# Antibody variants against cytidylate kinase

Cytidylate kinase is a bacterial enzyme that phosphorylates CMP. The site in question is a mostly helical surface that mixes charged and hydrophobic residues, bordered by an acidic loop.

The target sequence is: MSTNTIITIERQYGSGGHLIGEKLAESLGIPFYDSELIKVAAKESGICEEIFESFDEKPTTSFLYSLVMDPYSLGYNSNSFDLPLNHKVFLAAFDTIKELASKGPCVFVGRCADYALEDFDNCISVYVHAPFEDRIKRIENEYGIPNGKSKEMLMKKDKQRSSYYNYYSSNKWGDAKSYDLCLNSSYLGIDGSVDLIKKVIAMKESEK

The starting antibody Fv is: VH: EVTLKESGPALVKPTQTLTLTCTFSGFSLRFARSYIGWIRQPPGKALEWLANIESKRLKFYNPSLKNRLTISKDTSKNQVVLTMTNMDPVDTATYYCARVRSDSFDVWGQGTMVTVSS VL: DIQMTQSPSSLSASVGDRVTITCLASEDIYKFLAWYQQKPGKAPKLLIYAASKLQSGVPSRFSGSGSGTDYTLTISSLQPEDFATYYCQQSLPFPWTFGGGTKVEIK

Predicted starting complex, target first:
């Protein structure tokens, strides 16, 4: 491993932020975590398994699933964040992110990871955006979303991410002031964006 | 081995502000599985939860104490600080800090007795 | 707020007896429940978490059960060192709340 930096990526839906995160982690030789991999780590950590025995019947068997795959139960409306079970789901993700980050440098995509890691001094938070039309093209061509549903899906996903982030972080999703670095993935492309982030990492590490 | 130790004044006058410090040994708050709570126990009475701190933003307080509580974390000193304003003789109790894990207090400090009297 | 009602408030038993302590929550707490033992002048000690999971280092004679609103701590064969006060505690919604305690006295 050639770095000691943790990178968090928050992103617009269809911006390529997830792909940038994957390629960045591969290029640096460090672990990559998205929502699905955080779910796996939560199951394996032992912290969350002890809670999840109480969820072995119908509504409760989906607790771990709700942790990583069902943003509706986490942030569909403002009052759902205050429900005690939704708080437990957030804490499981939050604690899992902190546990993974304590093991060394890695890349996180989504799940308010920049806020979860606010006490870490070796973290760079990145926000990835792209023009609306480029995001639509990516959704239709690469994600397999039907042509007539791509705009609806984009707006739904962005709203869900914004609601989740704003509620837990006290920051504003997509606002330049919320992040250390904001980039347009269409400006340099996916690989150019990865190279830019690597240069920022190198500059920050050389200050020490 | 993880241990916690409470420190603060043993005697406080009514209306004064109590400041209690929880200091950890055997781990660092910096890489936090460091959810910390405060609990008190009046002499001969049951335990009462006061506050949890899960992050700089995620702080939870017992509403029965009417915003008298403030909890904070100092990761550089491995400390959690509880401040309780406008102390009254009914607040006389043993005060504990404890680590939260699996939604339970799995490691407790020894406790510190705080007496509120003139 | 969820109120936790422990019963009995005290009991006397002989060494070797099976002891059962109950804890009733005012609402469903989905097994977010812990049991603590406290000896006079000492801090509480975690026995059981998540309603039924035994904390590391706790003797296997302690067990927890229950779901919904009804929870039970069982000591299968009471030992002299088990003389203590026992507390249940729910950890689902804030404020977290404790039961009133059960004092176990050995005859």
């Amino acid at each position: 491993m050639s770095t000691n930096t943790i990178i968090t990526i928050e992103r617009q839906y269809g911006s390529g932020g997830h792909l940038i995160g994957e390629k960045l982690a591969e290029s640096l030789g460090i672990p990559f975590y998205d929502s699905e991999l955080i779910k796996v780590a939560a199951k394996e950590s032992g912290i969350c398994e002890e809670i999840f025995e109480s969820f072995d019947e119908k509504p409760t068997t989906s607790f771990l699933y709700s942790l990583v795959m069902d943003p509706y139960s986490l942030g569909y409306n403002s009052n759902s964040f205050d429900l005690p079970l939704n708080h437990k789901v957030f804490l499981a993700a939050f604690d899992t992110i902190k546990e993974l980050a304590s093991k060394g440098p890695c890349v996180f995509v989504g799940r308010c990871a920049d806020y979860a890691l606010e006490d870490f001094d070796n973290c760079i938070s990145v926000y990835v955006h792209a023009p609306f039309e480029d995001r639509i093209k990516r959704i239709e061509n690469e994600y397999g979303i039907p042509n007539g549903k791509s705009k609806e899906m984009l707006m739904k996903k962005d709203k869900q991410r914004s609601s989740y982030y704003n509620y837990y972080s006290s920051n504003k999703w997509g606002d330049a002031k919320s992040y250390d670095l904001c980039l347009n993935s269409s400006y340099l492309g996916i690989d150019g964006s990865v190279d830019l982030i690597k240069k920022v990492i190198a500059m920050k590490e050389s200050e020490k | 081995e993880v241990t916690l130790k409470e420190s603060g004044p043993a005697l406080v006058k009514p209306t004064q502000t109590l400041t209690l410090t929880c200091t950890f040994s055997g781990f660092s708050l910096r890489f936090a599985r460091s959810y910390i709570g405060w609990i008190r126990q009046p002499p001969g009475k049951a335990l009462e939860w006061l506050a949890n701190i899960e992050s700089k933003r995620l702080k939870f307080y017992n509403p029965s104490l009417k915003n008298r509580l403030t909890i904070s974390k100092d990761t550089s000193k491995n400390q959690v600080v509880l401040t309780m304003t406008n102390m009254d003789p009914v607040d006389t109790a043993t005060y504990y800090c404890a680590r939260v894990r699996s939604d339970s207090f799995d490691v407790w400090g020894q406790g510190t007795m705080v007496t509120v009297s003139s | 707020d969820i109120q936790m009602t422990q019963s009995p408030s005290s009991l006397s038993a002989s060494v070797g007896d099976r002891v059962t302590i109950t804890c009733l929550a005012s609402e469903d707490i989905y097994k977010f429940l812990a049991w603590y033992q406290q000896k006079p002048g000492k801090a509480p000690k975690l026995l059981i978490y998540a309603a039924s999971k035994l904390q590391s280092g706790v003797p296997s004679r302690f067990s927890g059960s229950g779901s919904g609103t009804d929870y039970t701590l069982t000591i299968s064969s009471l030992q002299p060192e088990d003389f203590a006060t026992y507390y249940c505690q729910q950890s689902l919604p804030f404020p977290w709340t404790f039961g009133g305690g059960t004092k176990v006295e050995i005859k």

Every structure and outcome here is a computed prediction, untested by experiment. Numbering runs sequentially along each chain. Antibody residues are marked heavy or light, and all others are the target's. Each trial modifies the reference, the best design so far.

1. Should heavy K56T and D103T, with light L92K and F94M, go into affinity maturation? No, they are predicted to undermine binding. Heavy Asp103 forms a salt bridge with Lys88, light Leu92 rests against that same lysine, and heavy Lys56 contacts Glu118. The variant has no reliable pose, but removing an acid and adding a positive charge near Lys88 plausibly hurts.

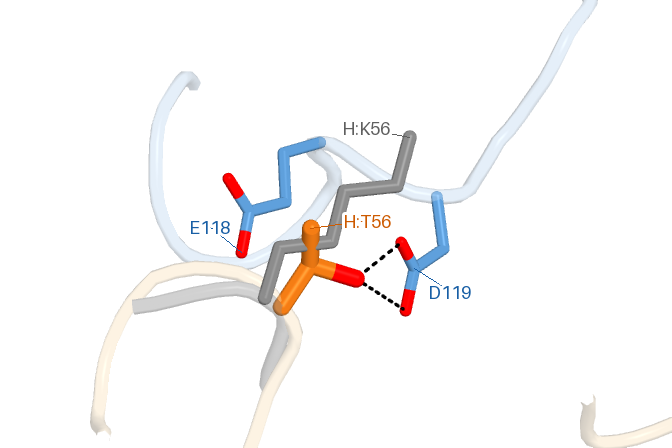
Heavy K56T is shown with the old side chain gray, the new one orange, and target Glu118 and Asp119 blue. In every panel, a dashed line is a polar contact in that particular model; the discussion ignores those that don't recur across predictions.

2. True or false: heavy Y35F, R57S and F60I with light L92N would outperform the reference? False, the variant is predicted to underperform. Its placement is uncertain. Shortening heavy Arg57 may sacrifice packing against Tyr115, Ser169 and Ser170, though the other swaps also alter residues touching Asp95, His87 and Pro84.

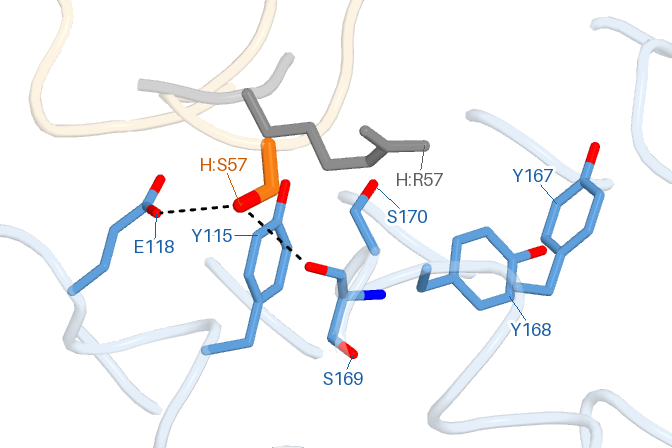
Heavy R57S is shown with Tyr115, Ser169 and Ser170.

3. Is the variant with heavy K56R and light L92F a stronger binder? Yes, it is predicted to be stronger, and becomes the reference. Heavy Arg56 keeps the backbone hydrogen bond to Glu118 and adds a salt bridge. Light Phe92 retains Pro84 but loses Leu85 and Lys88. Other contacts shift too, including a new bridge from heavy Arg33 to Glu50, so neither swap can claim the credit alone.

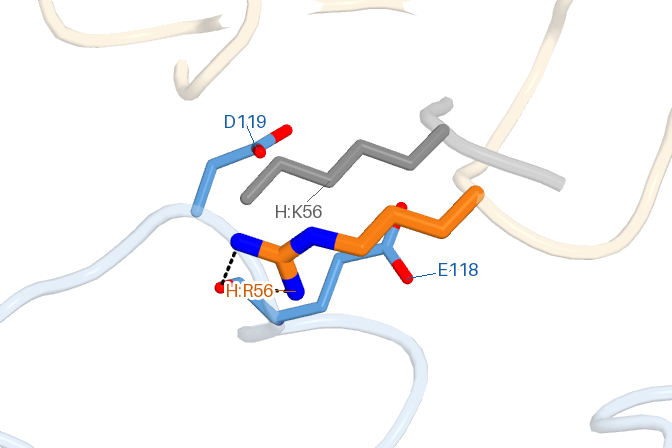
Heavy K56R is shown with Glu118 and Asp119.

4. Would heavy L29W and L58I change how the antibody binds? Yes, it is expected to bind far more weakly. Heavy Leu29 hydrogen-bonds to Lys98 through its backbone, while heavy Leu58 only grazes His87 and Tyr115. Tryptophan's bulk or isoleucine's branching might distort these loops, but no dependable pose settles the matter.

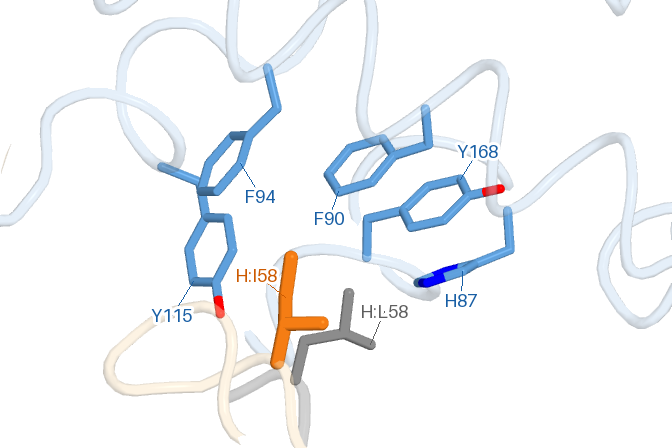
Heavy L58I is shown with His87, Phe90 and Tyr115.

5. Suppose we introduce heavy R30S, A32V and R33L with light Y30S: what happens to binding? Predicted binding falls sharply, leaving no clear pose. Leucine cannot reproduce heavy Arg33's salt bridge to Glu50. The small serines probably also give up packing, of heavy Arg30 against Asp119 and Phe120 and of light Tyr30 against Phe55.

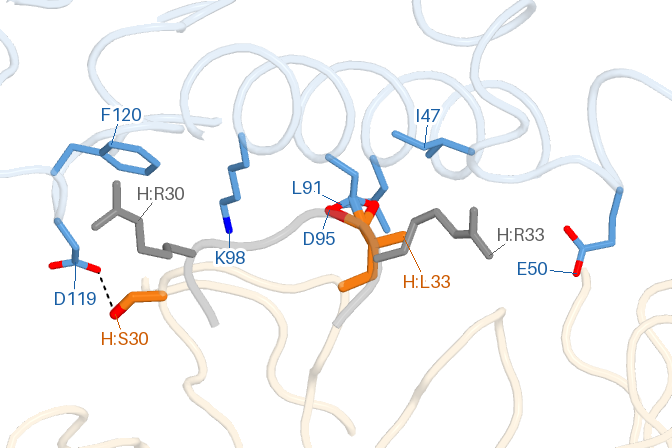
Heavy R33L and R30S are shown with Glu50, Asp95, Asp119 and Phe120.

6. Should light F92Y go into affinity maturation? Yes, it is predicted to boost binding, and is carried forward. Where phenylalanine touches only Pro84, tyrosine also lies against Phe55 and Lys88. Nearby, light Tyr30 gains a backbone hydrogen bond to Ser54, while light Phe32 leaves Phe55. The added hydroxyl has no modelled hydrogen bond to the target, so better seating of the ring is the likelier explanation.

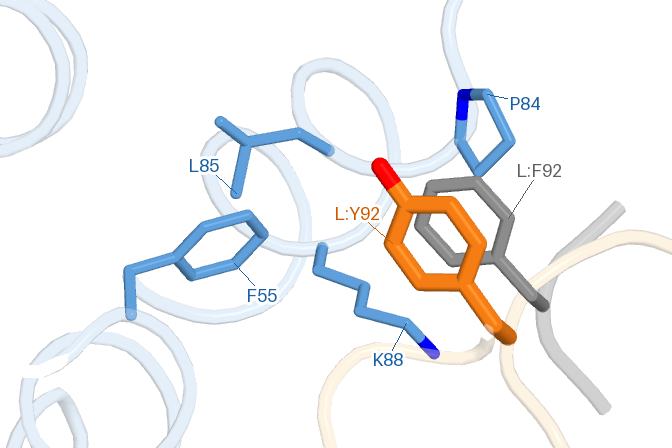
Light F92Y is shown with Phe55, Pro84 and Lys88.

7. True or false: heavy L29F would outperform the reference? False, the two are predicted to tie, and the reference stays. The backbone bond to Lys98 persists, the ring meets Asp119, and heavy Tyr35 gains a hydrogen bond to Lys98. These extra contacts apparently add little.

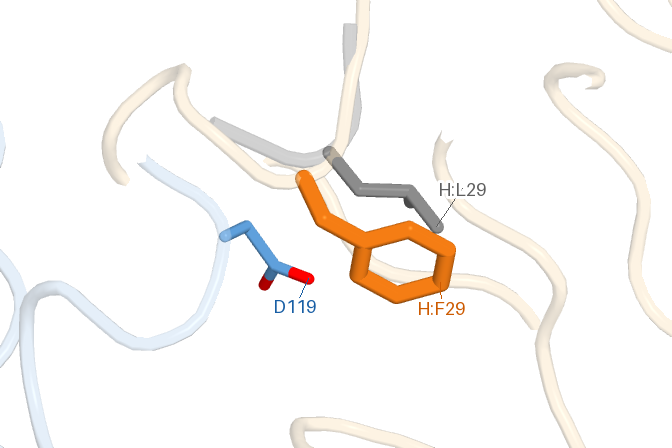
Heavy L29F is shown with Asp119.

8. Do heavy L29F, F31A and L58W with light K31N make a stronger binder? Yes, the variant is predicted to be stronger, and all four swaps enter the reference. Heavy Leu58 packs only against Phe90, whereas tryptophan also reaches His87, Tyr167 and Tyr168 and hydrogen-bonds to the Tyr168 backbone. Heavy Phe29 again meets Asp119, heavy Ala31 keeps a backbone bond to Lys98, and light Asn31 eases away from Ser54. An indole filling this aromatic patch plausibly explains the gain, although that swap is not tested alone.

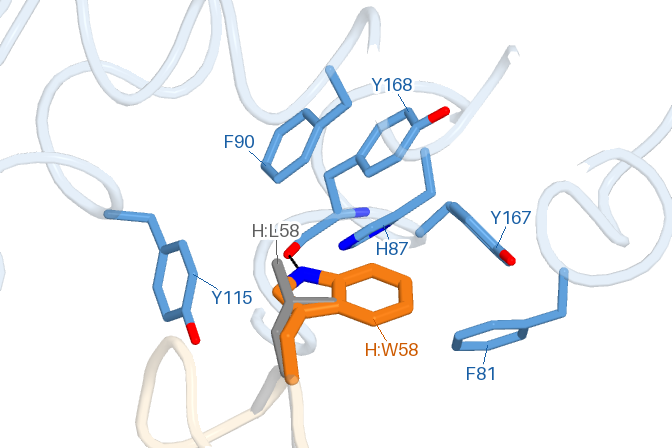
Heavy L58W is shown with His87, Phe90, Tyr167 and Tyr168.

9. Would heavy R30I, R56K, R57W and W58F leave binding any different? Yes, it is computed to be far weaker, with no trustworthy pose. Isoleucine cannot keep heavy Arg30's salt bridge to Asp121, and phenylalanine lacks heavy Trp58's ring hydrogen-bond donor. Heavy Arg57's bond to the Tyr167 backbone is probably lost too.

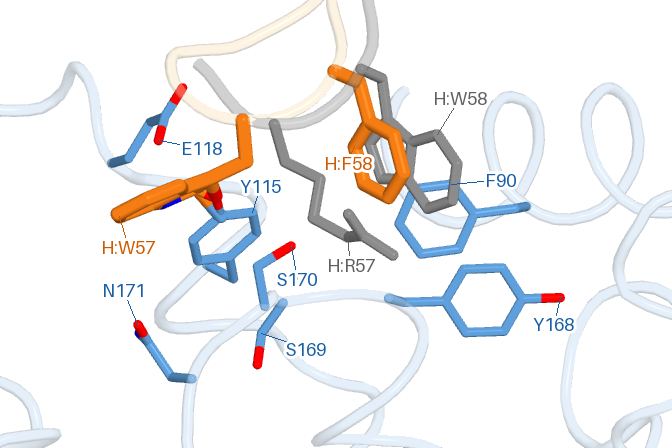
Heavy W58F and R57W are shown with Phe90, Tyr115, Tyr168 and Ser169.

10. What happens if we introduce heavy A32K and light Y92V? Predicted binding drops steeply, and the pose is unresolved. Valine is probably too short to span Phe55, Pro84 and Lys88 as light Tyr92 does. Lysine looks suited to Asp95 and Glu99, but heavy Ala32 already sits against them, so room may be lacking.

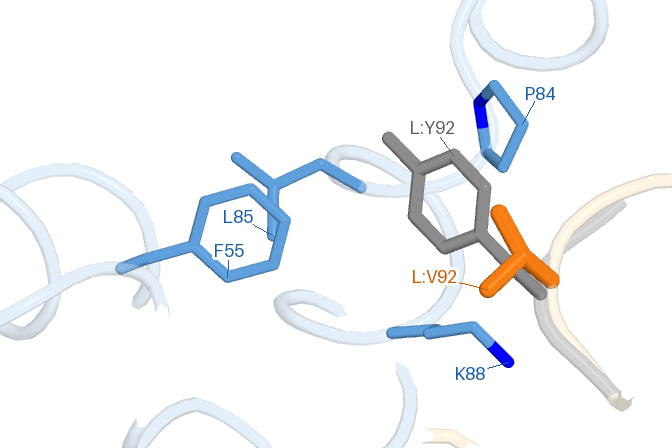
Light Y92V is laid onto the reference pose beside Phe55, Pro84 and Lys88.

11. Should heavy R30K and D103Q go into affinity maturation? No, they are predicted to undermine binding severely. Neutral glutamine cannot keep heavy Asp103's salt bridge to Lys88. Lysine preserves heavy Arg30's charge, but perhaps not its ability to engage Asp119, Phe120 and Asp121 at once. Without a reliable pose, either could be responsible.

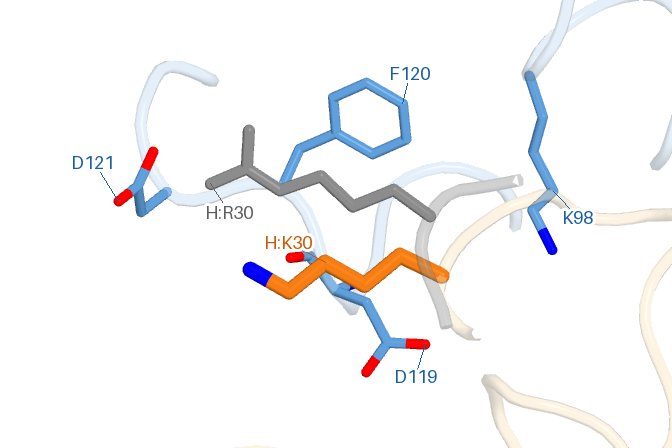
Heavy R30K is laid onto the reference pose beside Asp119, Phe120 and Asp121.

12. True or false: heavy S55W with light F32D would outperform the reference? False, it is predicted to fall far short, and cannot be placed with confidence. Tryptophan may crowd the spot where heavy Ser55 hydrogen-bonds to Tyr115. Aspartate, despite its attraction to lysine, removes the ring that light Phe32 lays against Ile51 and Lys88.

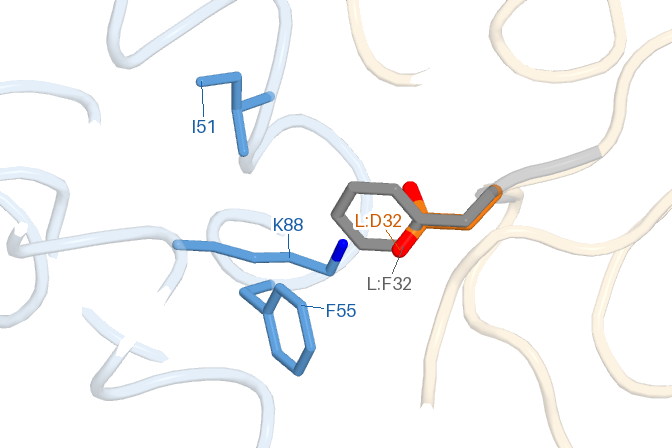
Light F32D is laid onto the reference pose beside Ile51, Phe55 and Lys88.

13. Is the variant with heavy R30K and light N31S a stronger binder? No, it is predicted to be much weaker, its pose uncertain. Light Asn31 merely brushes Ser54, so suspicion falls on losing heavy Arg30. Its flat guanidinium, with several hydrogen-bond donors, may suit the Asp119 backbone and Asp121 better than lysine's single amine.

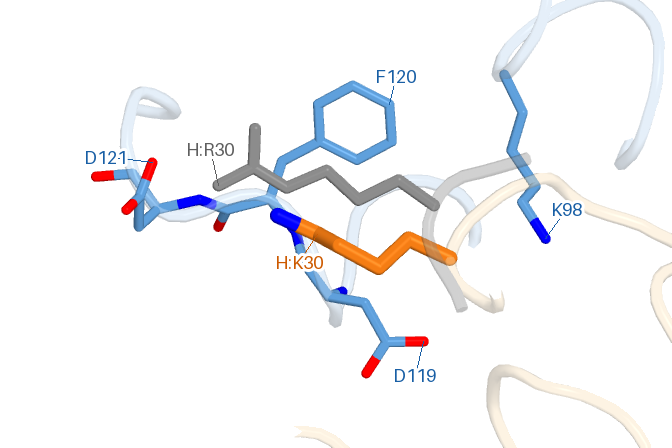
Heavy R30K is laid onto the reference pose beside Lys98, Asp119, Phe120 and Asp121.

14. Would heavy F29Y with light Y30H, K53D and Y92W alter binding? Yes, predicted binding is far weaker, with no settled pose. Three swaps exchange rings that touch Asp119 or Phe55 for other rings. The fourth reverses the charge of light Lys53, the salt-bridge partner of Glu53, which may turn attraction into repulsion.

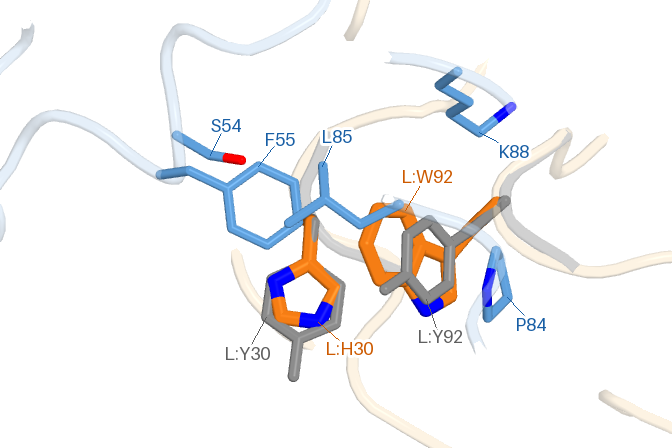
Light Y92W and Y30H are laid onto the reference pose beside Ser54, Phe55, Pro84 and Lys88.

15. What happens if we introduce light K53D alone? Predicted binding decreases greatly. No reliable pose emerges, but an acid facing Glu53 in place of a salt bridge is the likely cause. This swap could account for the previous result by itself, leaving those three ring exchanges unjudged.

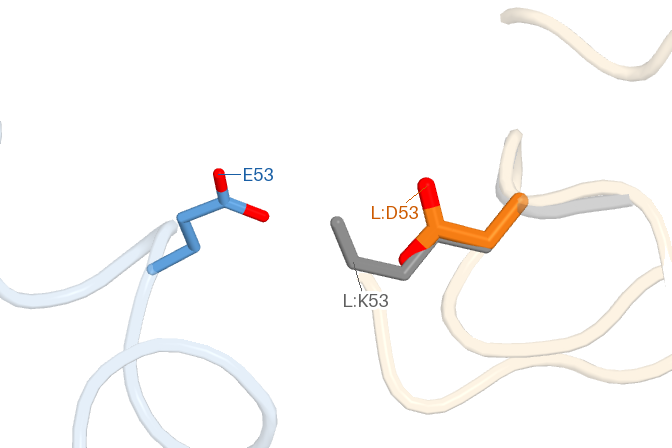
Light K53D is laid onto the reference pose beside Glu53.

16. Should heavy S55R and light N31L go into affinity maturation? No, they are predicted to weaken binding greatly. Heavy Ser55 contacts only Tyr115, whereas arginine adds packing and salt bridges to Glu118 and Asp119, and light Leu31 settles against Ser54. However, the arginine approaches the positive Lys98, and packing is lost between heavy Glu54 and His87 and between heavy Arg57 and Tyr115. Repulsion and crowding may outweigh the gains, though the contacts do not fully explain so large a drop.

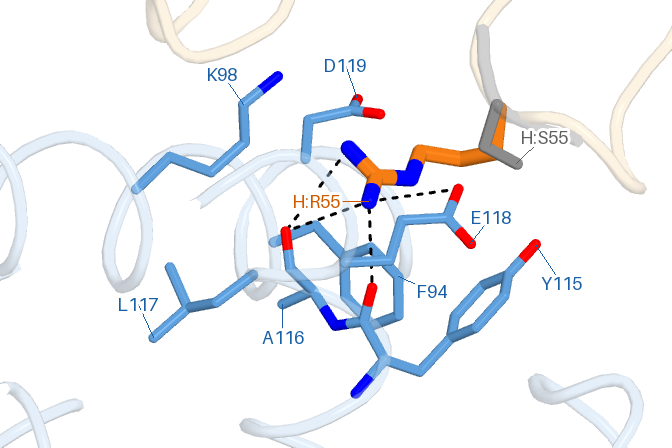
Heavy S55R is shown with Lys98, Tyr115, Glu118 and Asp119.

17. True or false: heavy R33G, R56K and W58L with light F32W would outperform the reference? False, it is predicted to underperform. Heavy Gly33 keeps the backbone bond to Asp95 but loses the packing and the Glu50 bridge, heavy Leu58 retains only Phe90, and heavy Arg30 loses its bridge to Asp121. Heavy Lys56 still holds Glu118. Light Trp32 adds Ser54 and Phe55, apparently too little to compensate.

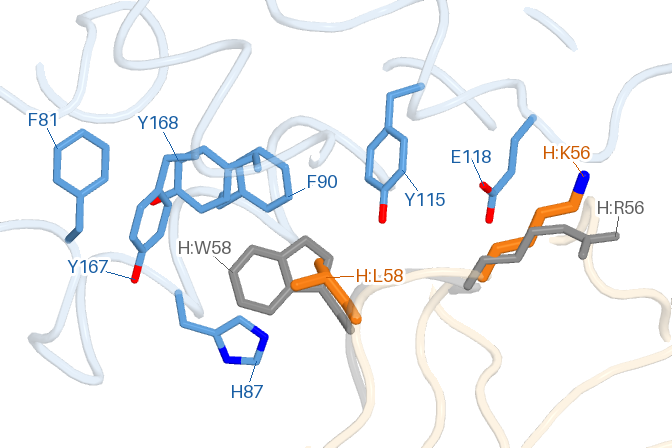
Heavy W58L and R56K are shown with Phe90, Glu118, Tyr167 and Tyr168.

The best design overall comes from trial 8 and is predicted to bind far better than the start. It carries heavy L29F, F31A, K56R and L58W, with light K31N and L92Y.

Its sequence is: VH: EVTLKESGPALVKPTQTLTLTCTFSGFSFRAARSYIGWIRQPPGKALEWLANIESRRWKFYNPSLKNRLTISKDTSKNQVVLTMTNMDPVDTATYYCARVRSDSFDVWGQGTMVTVSS VL: DIQMTQSPSSLSASVGDRVTITCLASEDIYNFLAWYQQKPGKAPKLLIYAASKLQSGVPSRFSGSGSGTDYTLTISSLQPEDFATYYCQQSYPFPWTFGGGTKVEIK

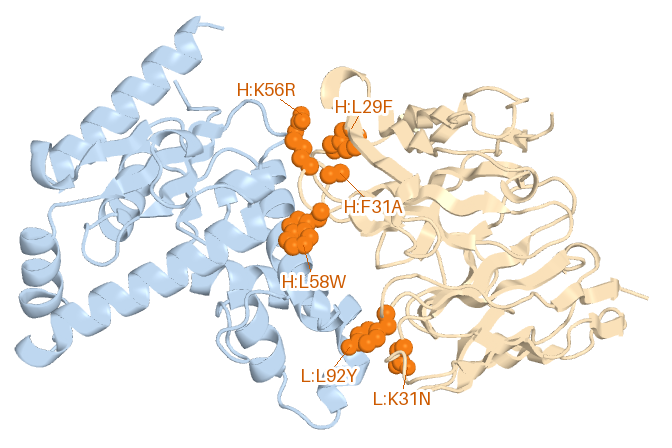
The final complex is shown with the target pale blue, the binder pale orange, and side chains that differ from the start as orange spheres.

So what does this target want from a binder? The predictions favor matched charges: light Lys53 opposite Glu53, heavy Arg30 at Asp121, heavy Arg33 at Glu50, and heavy Asp103 at Lys88. They also favor aromatic packing, with light Tyr92 across Phe55, Pro84 and Lys88, light Phe32 against Ile51, and heavy Trp58 among His87, Phe90, Tyr167 and Tyr168. The evidence is cleanest for light Lys53 and Tyr92, since the rest comes from combined swaps.

The predictions disfavor an acid at light position 53 and, more tentatively, lysine at heavy 30, nonaromatic residues at light 92, and large side chains in place of heavy Ala32 or heavy Ser55. Added contacts alone are no guarantee of better predicted binding.